Target, a single-stranded DNA-binding protein from Gammaproteobacteria: MAGINKVIIVGRLGNDPELRTMPNGDSVAKISVATSTEWTDKVSGDKKQATEWHSIIAFRNLADIIGKYLKKGSQVYVEGKLRTRKWQAQDGTDRWTTEIIATG

Starting nanobody: QVQLAETGGGLVQPGGARTLSCAASESISNFEVMGWYRQAPGKPRELVAEIDVGGNIKYGDSLKGRFTISRDNAANTVNLQMNNLAPEDTALYYCNAVMWGGDDLPNYWGQGTQVTVSS

Structure prediction before any mutation:
Amino acid sequence: MAGINKVIIVGRLGNDPELRTMPNGDSVAKISVATSTEWTDKVSGDKKQATEWHSIIAFRNLADIIGKYLKKGSQVYVEGKLRTRKWQAQDGTDRWTTEIIATG
Amino acid sequence: QVQLAETGGGLVQPGGARTLSCAASESISNFEVMGWYRQAPGKPRELVAEIDVGGNIKYGDSLKGRFTISRDNAANTVNLQMNNLAPEDTALYYCNAVMWGGDDLPNYWGQGTQVTVSS
């Protein structure tokens, strides 16, 4: 089954990158990136703004670049794919998290 | 708790082939990276192959071309096809899975499956 799973965002980091090391020594990085959308409310005429936070995971060389060059407040262009994973909260309920797996 | 189970090991003659399979107790799509490592007696554990959730594959330095890793989402397994096996491939082969969890990067290991290459 073929399809397109592509995400492109430009936004700013909310925190410094989180870096971790895989068993083979390669890096994994996680960043939280904010994007903002603006519109005019149809009823009031007021300008409105919404911020969306994106969790982005990167591996190996890309993770190293992220850790070396990005910090809180950095603007970034990211291409990647969406991935949703299931996990279990402390109360035993199932939870679902959607993340971007960076490709560049 | 995540559990990984390896199958497919055993005795193989030189030049032979084997497919190792790693089954996981939860969806393999939940892990950031899954892969295979091996440890021969008296040697450090080394990467054989790994596949990340995005589909990118990395092989160990000396293993490219003879070994192929693949993900089977329907079977919920990560498989290692090993071809043209040689005595130096004799080792205990471990499945590994890496997950981003909170402030941590927990990783999980199977118990290992022995592959022995001898004439």
């Amino acid at each position: 089954m073929a399809g397109i799973n592509k995400v492109i965002i430009v936004g700013r980091l909310g925190n410094d990158p989180e870096l971790r090391t895989m068993p083979n020594g390669d890096s994994v990085a996680k960043i939280s990136v904010a994007t903002s959308t603006e519109w005019t409310d149809k009823v009031s005429g007021d300008k409105k703004q919404a911020t969306e936070w994106h969790s982005i995971i990167a591996f190996r060389n890309l993770a190293d670049i992220i850790g070396k060059y990005l910090k809180k407040g950095s603007q970034v262009y990211v291409e990647g794919k969406l991935r949703t994973r299931k996990w279990q909260a402390q109360d035993g309920t199932d939870r679902w998290t959607t993340e971007i797996i960076a490709t560049g | 708790q995540v559990q990984l189970a390896e199958t497919g090991g055993g005795l193989v003659q030189p030049g032979g082939a084997r497919t190792l399979s790693c089954a996981a107790s939860e969806s393999i799509s939940n892990f950031e990276v899954m892969g295979w490592y091996r440890q021969a007696p008296g040697k450090p554990r080394e990467l054989v192959a790994e596949i990340d959730v995005g589909g990118n594959i990395k092989y160990g330095d000396s293993l490219k071309g003879r070994f192929t890793i693949s993900r089977d989402n329907a079977a919920n397994t990560v498989n290692l096809q090993m071809n043209n096996l040689a005595p130096e491939d004799t080792a205990l082969y471990y499945c590994n899975a890496v997950m981003w969890g909170g402030d941590d990067l927990p990783n999980y290991w199977g118990q290992g499956t022995q592959v022995t290459v001898s004439s």

The site spans target strands and loops. M22, P23, F59 and I101 offer nonpolar surface among the basic R20, R60, R83 and R85 and the acidic E18, D26 and E99. The binder meets it with all three CDR loops and some framework residues.

All structures and outcomes here are computed, and none comes from an experiment. Numbering runs sequentially along each chain, with no antibody scheme. Each candidate is built on and compared with the incumbent, the best design so far.

## Candidate 1

Problem: What follows from N to D at position 30, E to D at position 50 and G to L at position 54?

Solution: Predicted affinity is higher, and this becomes the incumbent. In CDR2, the shorter D50 keeps the salt bridge to target R60 without crowding the like-charged target D26, while L54 trades a backbone hydrogen bond to target K81 for packing against target I101 and T103. In CDR1, D30 retains its contacts with target R85 and K86. No single substitution can take the credit.

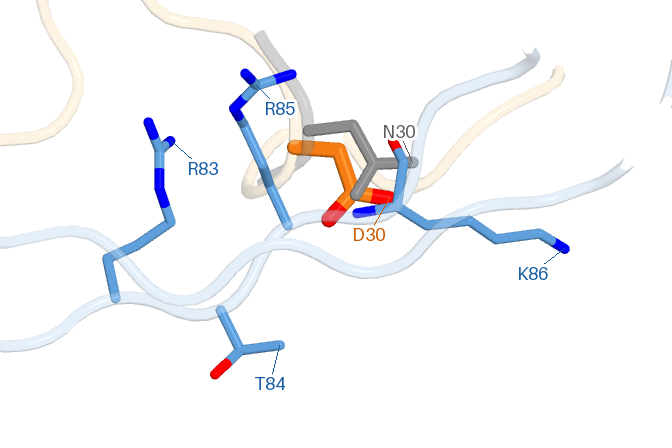
N to D at position 30 beside target R83 through K86, with the old side chain gray, the new orange and target residues blue. The close-ups each come from a single predicted structure, whose polar contacts are dashed; the text goes by what most predictions agree on, which may be fewer bonds.

## Candidate 2

Problem: How do S to Y at position 29 and D to E at position 50 fare?

Solution: The pair is expected to hurt badly and is dropped. Binder S29 has a backbone hydrogen bond to target R83, and D50 engages target N24 and R60. The candidate cannot be placed reliably on the target, so no new contacts explain the result.

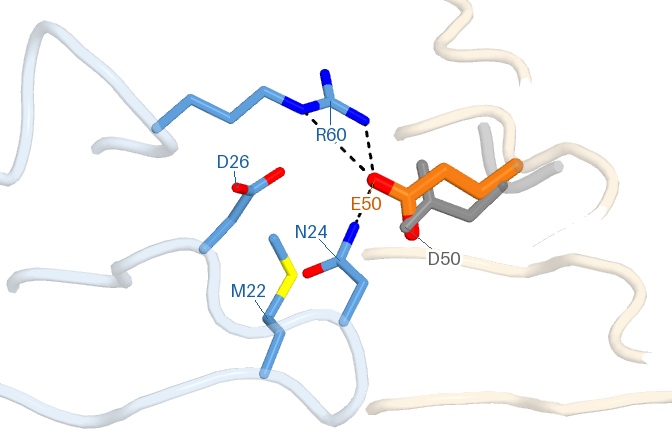
D to E at position 50, with target M22, N24, D26 and R60.

## Candidate 3

Problem: What does V to L at position 98, in CDR3, do?

Solution: The modelled interface improves, and L98 is kept. Valine only grazes target P23, whereas leucine rests against both M22 and P23. Its extra reach probably covers more of this nonpolar patch.

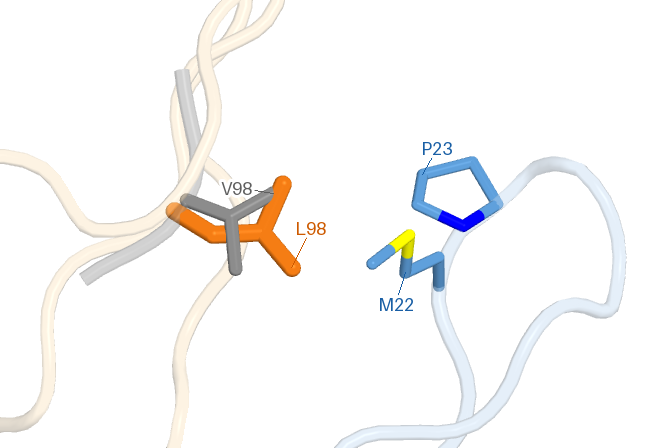
V to L at position 98, with target M22 and P23.

## Candidate 4

Problem: What about F to Q at position 31, in CDR1?

Solution: Predicted affinity is lower, so the incumbent stands. Phenylalanine brushes target R83, and glutamine makes no lasting contact. Binder S29 also loses its backbone bond to R83, suggesting an indirect effect on loop shape.

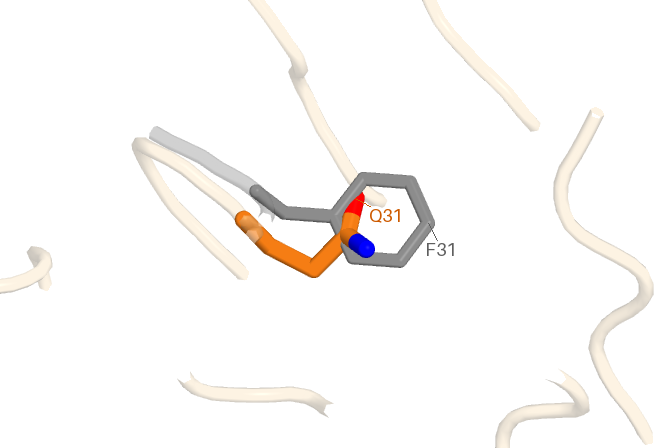
F to Q at position 31, with no target residue near enough to draw.

## Candidate 5

Problem: Does D to G at position 103, in CDR3, matter?

Solution: Predicted affinity is essentially unchanged, and binder D103 stays. Glycine removes a negative charge near target E18 and keeps the backbone bond to target R20, but binder G102 loses its bond to target K30. These effects may cancel.

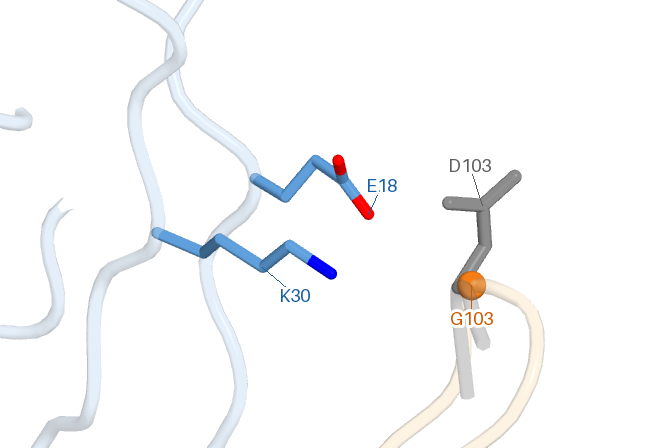
D to G at position 103, with target E18 and K30.

## Candidate 6

Problem: What happens with D to N at position 30 and D to E at position 50?

Solution: The candidate is less likely to bind, by the model, and is set aside. Binder N30 loses packing against target K86. E50 still pairs with target R60 but again approaches target D26, a plausible source of repulsion.

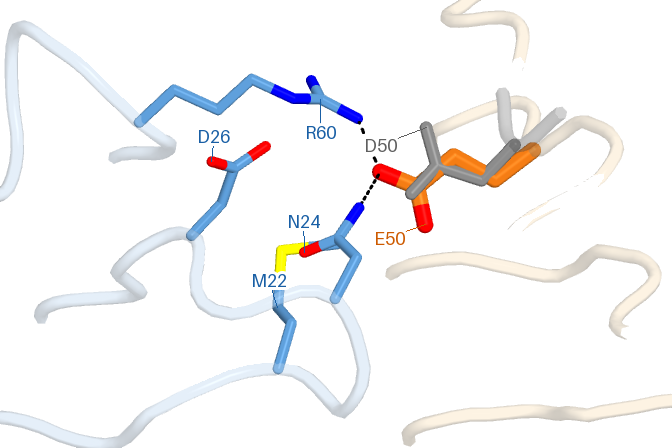
D to E at position 50, near target M22, N24, D26 and R60.

## Candidate 7

Problem: How do D to S at position 52 and W to I at position 100 perform?

Solution: The modelled interface deteriorates sharply, and neither is kept. S52 gives up contact with target F59. In CDR3, tryptophan spreads across target R20, V28, K30, I57 and R85, while isoleucine packs against I57 alone. Either loss could contribute.

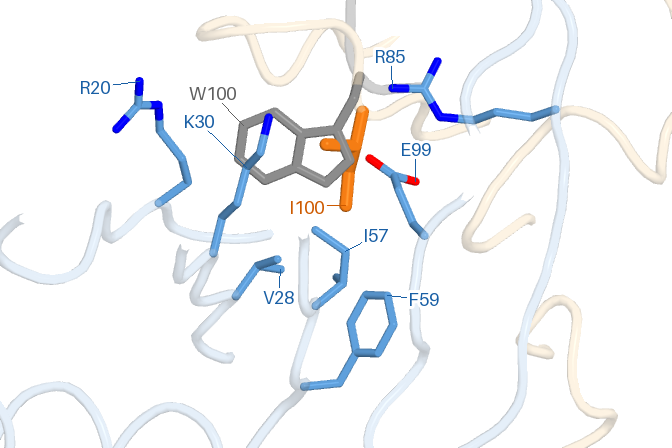
W to I at position 100, with target residues including R20, V28, K30, I57 and R85.

## Candidate 8

Problem: What comes of D to E at position 52?

Solution: This substitution is expected to help and joins the incumbent. E52 keeps the contact with target F59 and adds a salt bridge to target R60, probably thanks to its extra methylene. Binder D50 meanwhile loses its hydrogen bond to target N24.

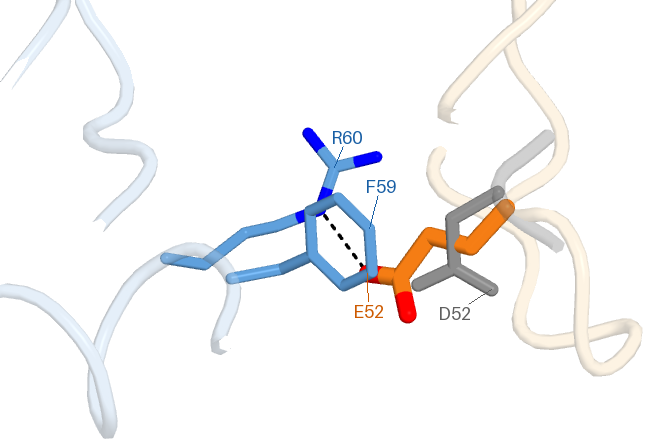
D to E at position 52, with target F59 and R60.

## Candidate 9

Problem: What is the effect of S to G at position 29?

Solution: Binding is about as likely as before, by the model, and S29 stays. Both residues only skim target R83, so the serine side chain seems to add little.

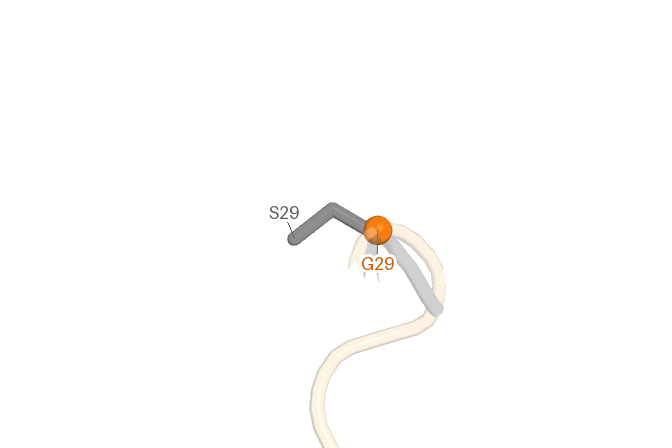
S to G at position 29, with no target residue close enough to show.

## Candidate 10

Problem: What do F to L at position 31 and N to S at position 107 do together?

Solution: The candidate is more likely to bind, by the model, and becomes the incumbent. Position 31 remains at the fringe of target R83, and in CDR3, S107 touches target P23 less than asparagine does. Binder E32 and W100 also lose interactions, so the contacts do not explain the gain.

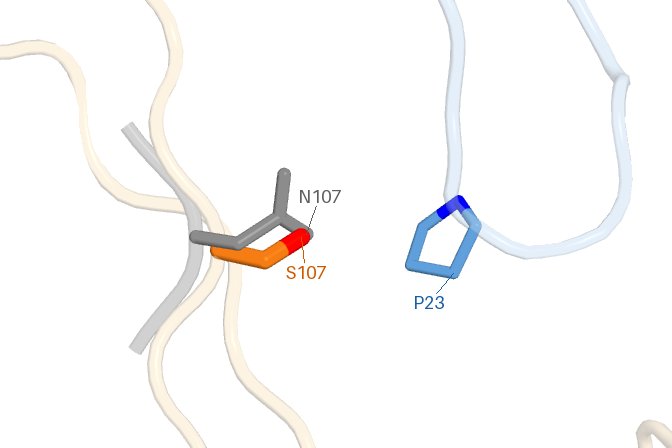
N to S at position 107, with target P23.

## Candidate 11

Problem: How does D to G at position 50 fare?

Solution: Predicted affinity is much lower, and D50 stays. Glycine cannot form the salt bridge to target R60, which is the likely cost.

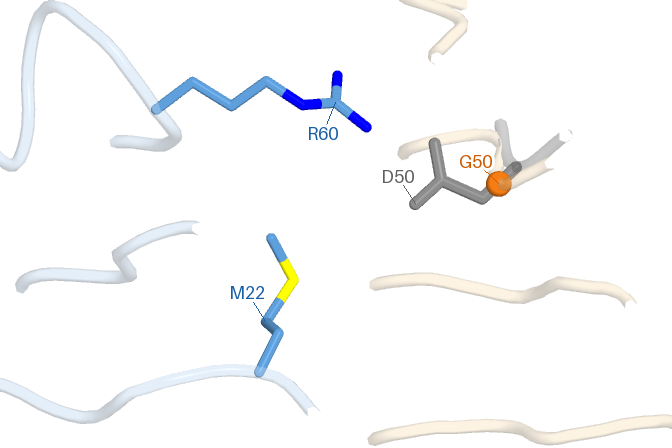
D to G at position 50, with target M22 and R60.

## Candidate 12

Problem: What about M to R at position 99, in CDR3?

Solution: It is expected to hurt and is discarded. Methionine lies against target W87, whereas arginine leaves that ring and scarcely reaches target K86. A positive charge may also suit this basic stretch poorly.

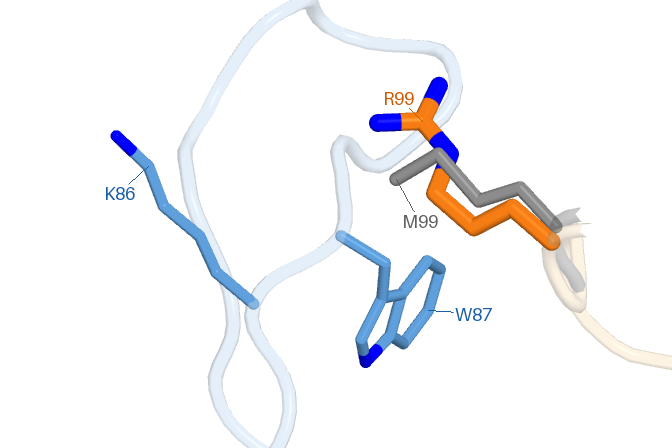
M to R at position 99, with target K86 and W87.

## Candidate 13

Problem: What follows from E to W at position 32, L to Y at position 54 and D to Q at position 104?

Solution: The modelled interface deteriorates greatly, and the incumbent holds. W32 touches more of the target but forfeits the salt bridge to target R83. Y54 adds a hydrogen bond to the backbone of target L82, Q104 loses a faint contact with target R20, and binder D30 lets go of target K86. The added bulk may displace CDR1, though no substitution is tested alone.

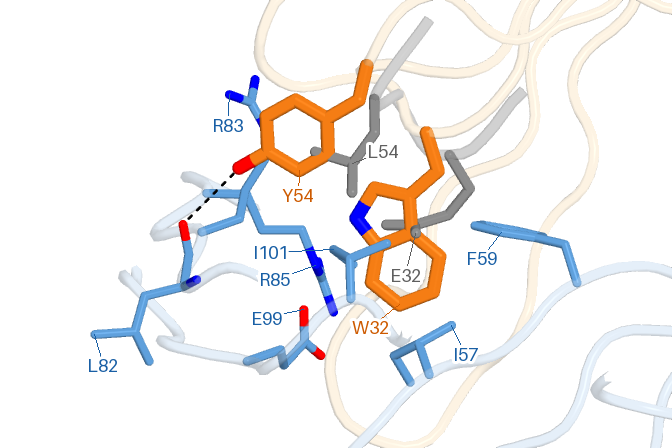
E to W at position 32 and L to Y at position 54, with target residues including F59, L82, R83 and I101.

## Candidate 14

Problem: What does D to N at position 30 do alone?

Solution: Predicted affinity holds about level, and D30 stays. Asparagine loses packing against target R85 but keeps the hydrogen bond to the backbone of target K86. This points to position 50 as the likelier cause in candidate 6, although the incumbent has since changed.

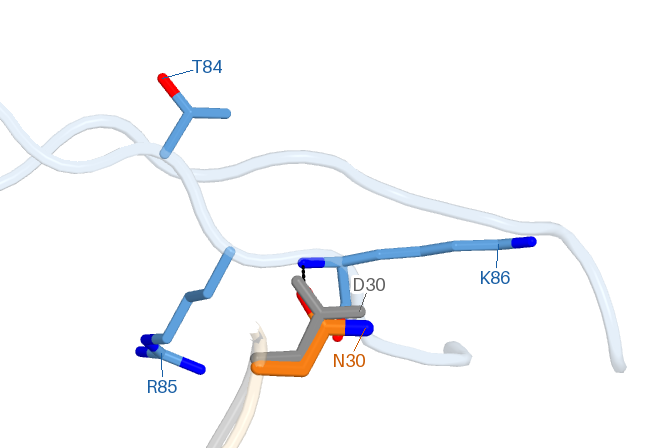
D to N at position 30, with target T84, R85 and K86.

## Candidate 15

Problem: How does L to Y at position 105, in CDR3, perform?

Solution: By the model, the candidate is far less likely to bind, so L105 stays. Both side chains contact target R20 and V28, but binder V33, V53 and W100 lose packing against target M22, F59 and R85, respectively. The larger ring may shift how the binder sits.

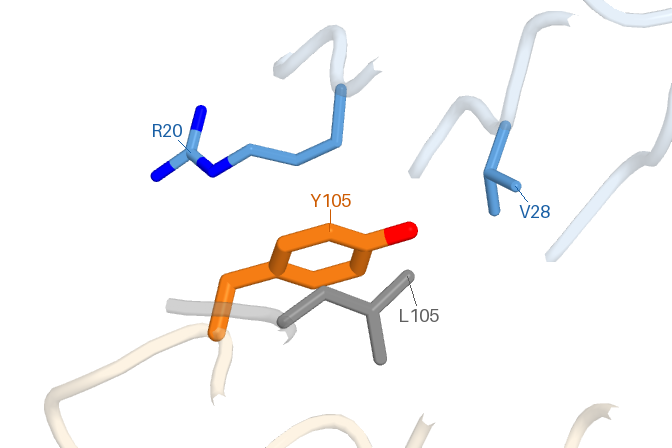
L to Y at position 105, with target R20 and V28.

## Candidate 16

Problem: What comes of V to I at position 53, L to A at position 98 and S to Y at position 107?

Solution: Together they are expected to hurt severely, and none is kept. I53 retains contact with target F59, R83 and I101, and Y107 now lies along target T21 through P23. However, A98 no longer reaches target M22 and P23, and binder E32 loses its salt bridge to target R83. A cost from shortening position 98 would fit candidate 3, but is not isolated here.

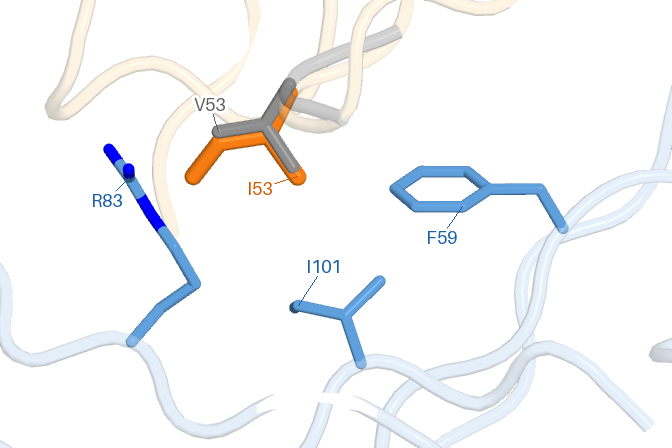
V to I at position 53, with target F59, R83 and I101.

## What the target wants

The best design overall is candidate 10: QVQLAETGGGLVQPGGARTLSCAASESISDLEVMGWYRQAPGKPRELVADIEVLGNIKYGDSLKGRFTISRDNAANTVNLQMNNLAPEDTALYYCNALMWGGDDLPSYWGQGTQVTVSS

It carries D30, L31, D50, E52, L54, L98 and S107, and its predicted affinity is far higher than that of the start.

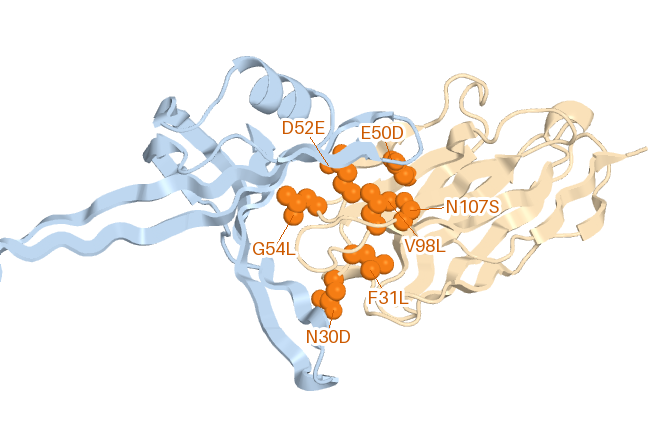
The final complex, with the target pale blue, the binder pale orange and side chains that differ from the start as orange spheres.

The predictions favor two binder acids facing target R60: a short aspartate at 50, clear of target D26, and a longer glutamate at 52. They also favor fitted nonpolar side chains, with leucine at 98 against target M22 and P23, methionine at 99 against target W87, and leucine at 105 against target R20 and V28.

The broad packing of binder W100, the salt bridge from E32 to target R83, and V53 and L54 against target I101 appear worth keeping, though these positions change only in combinations. Position 30 accepts aspartate or asparagine, and positions 29 and 103 tolerate glycine.

The predictions disfavor glycine at 50, glutamine at 31, arginine at 99 and tyrosine at 105. Every candidate that introduces a large aromatic fares much worse in the model, so added bulk deserves caution even when it makes new contacts.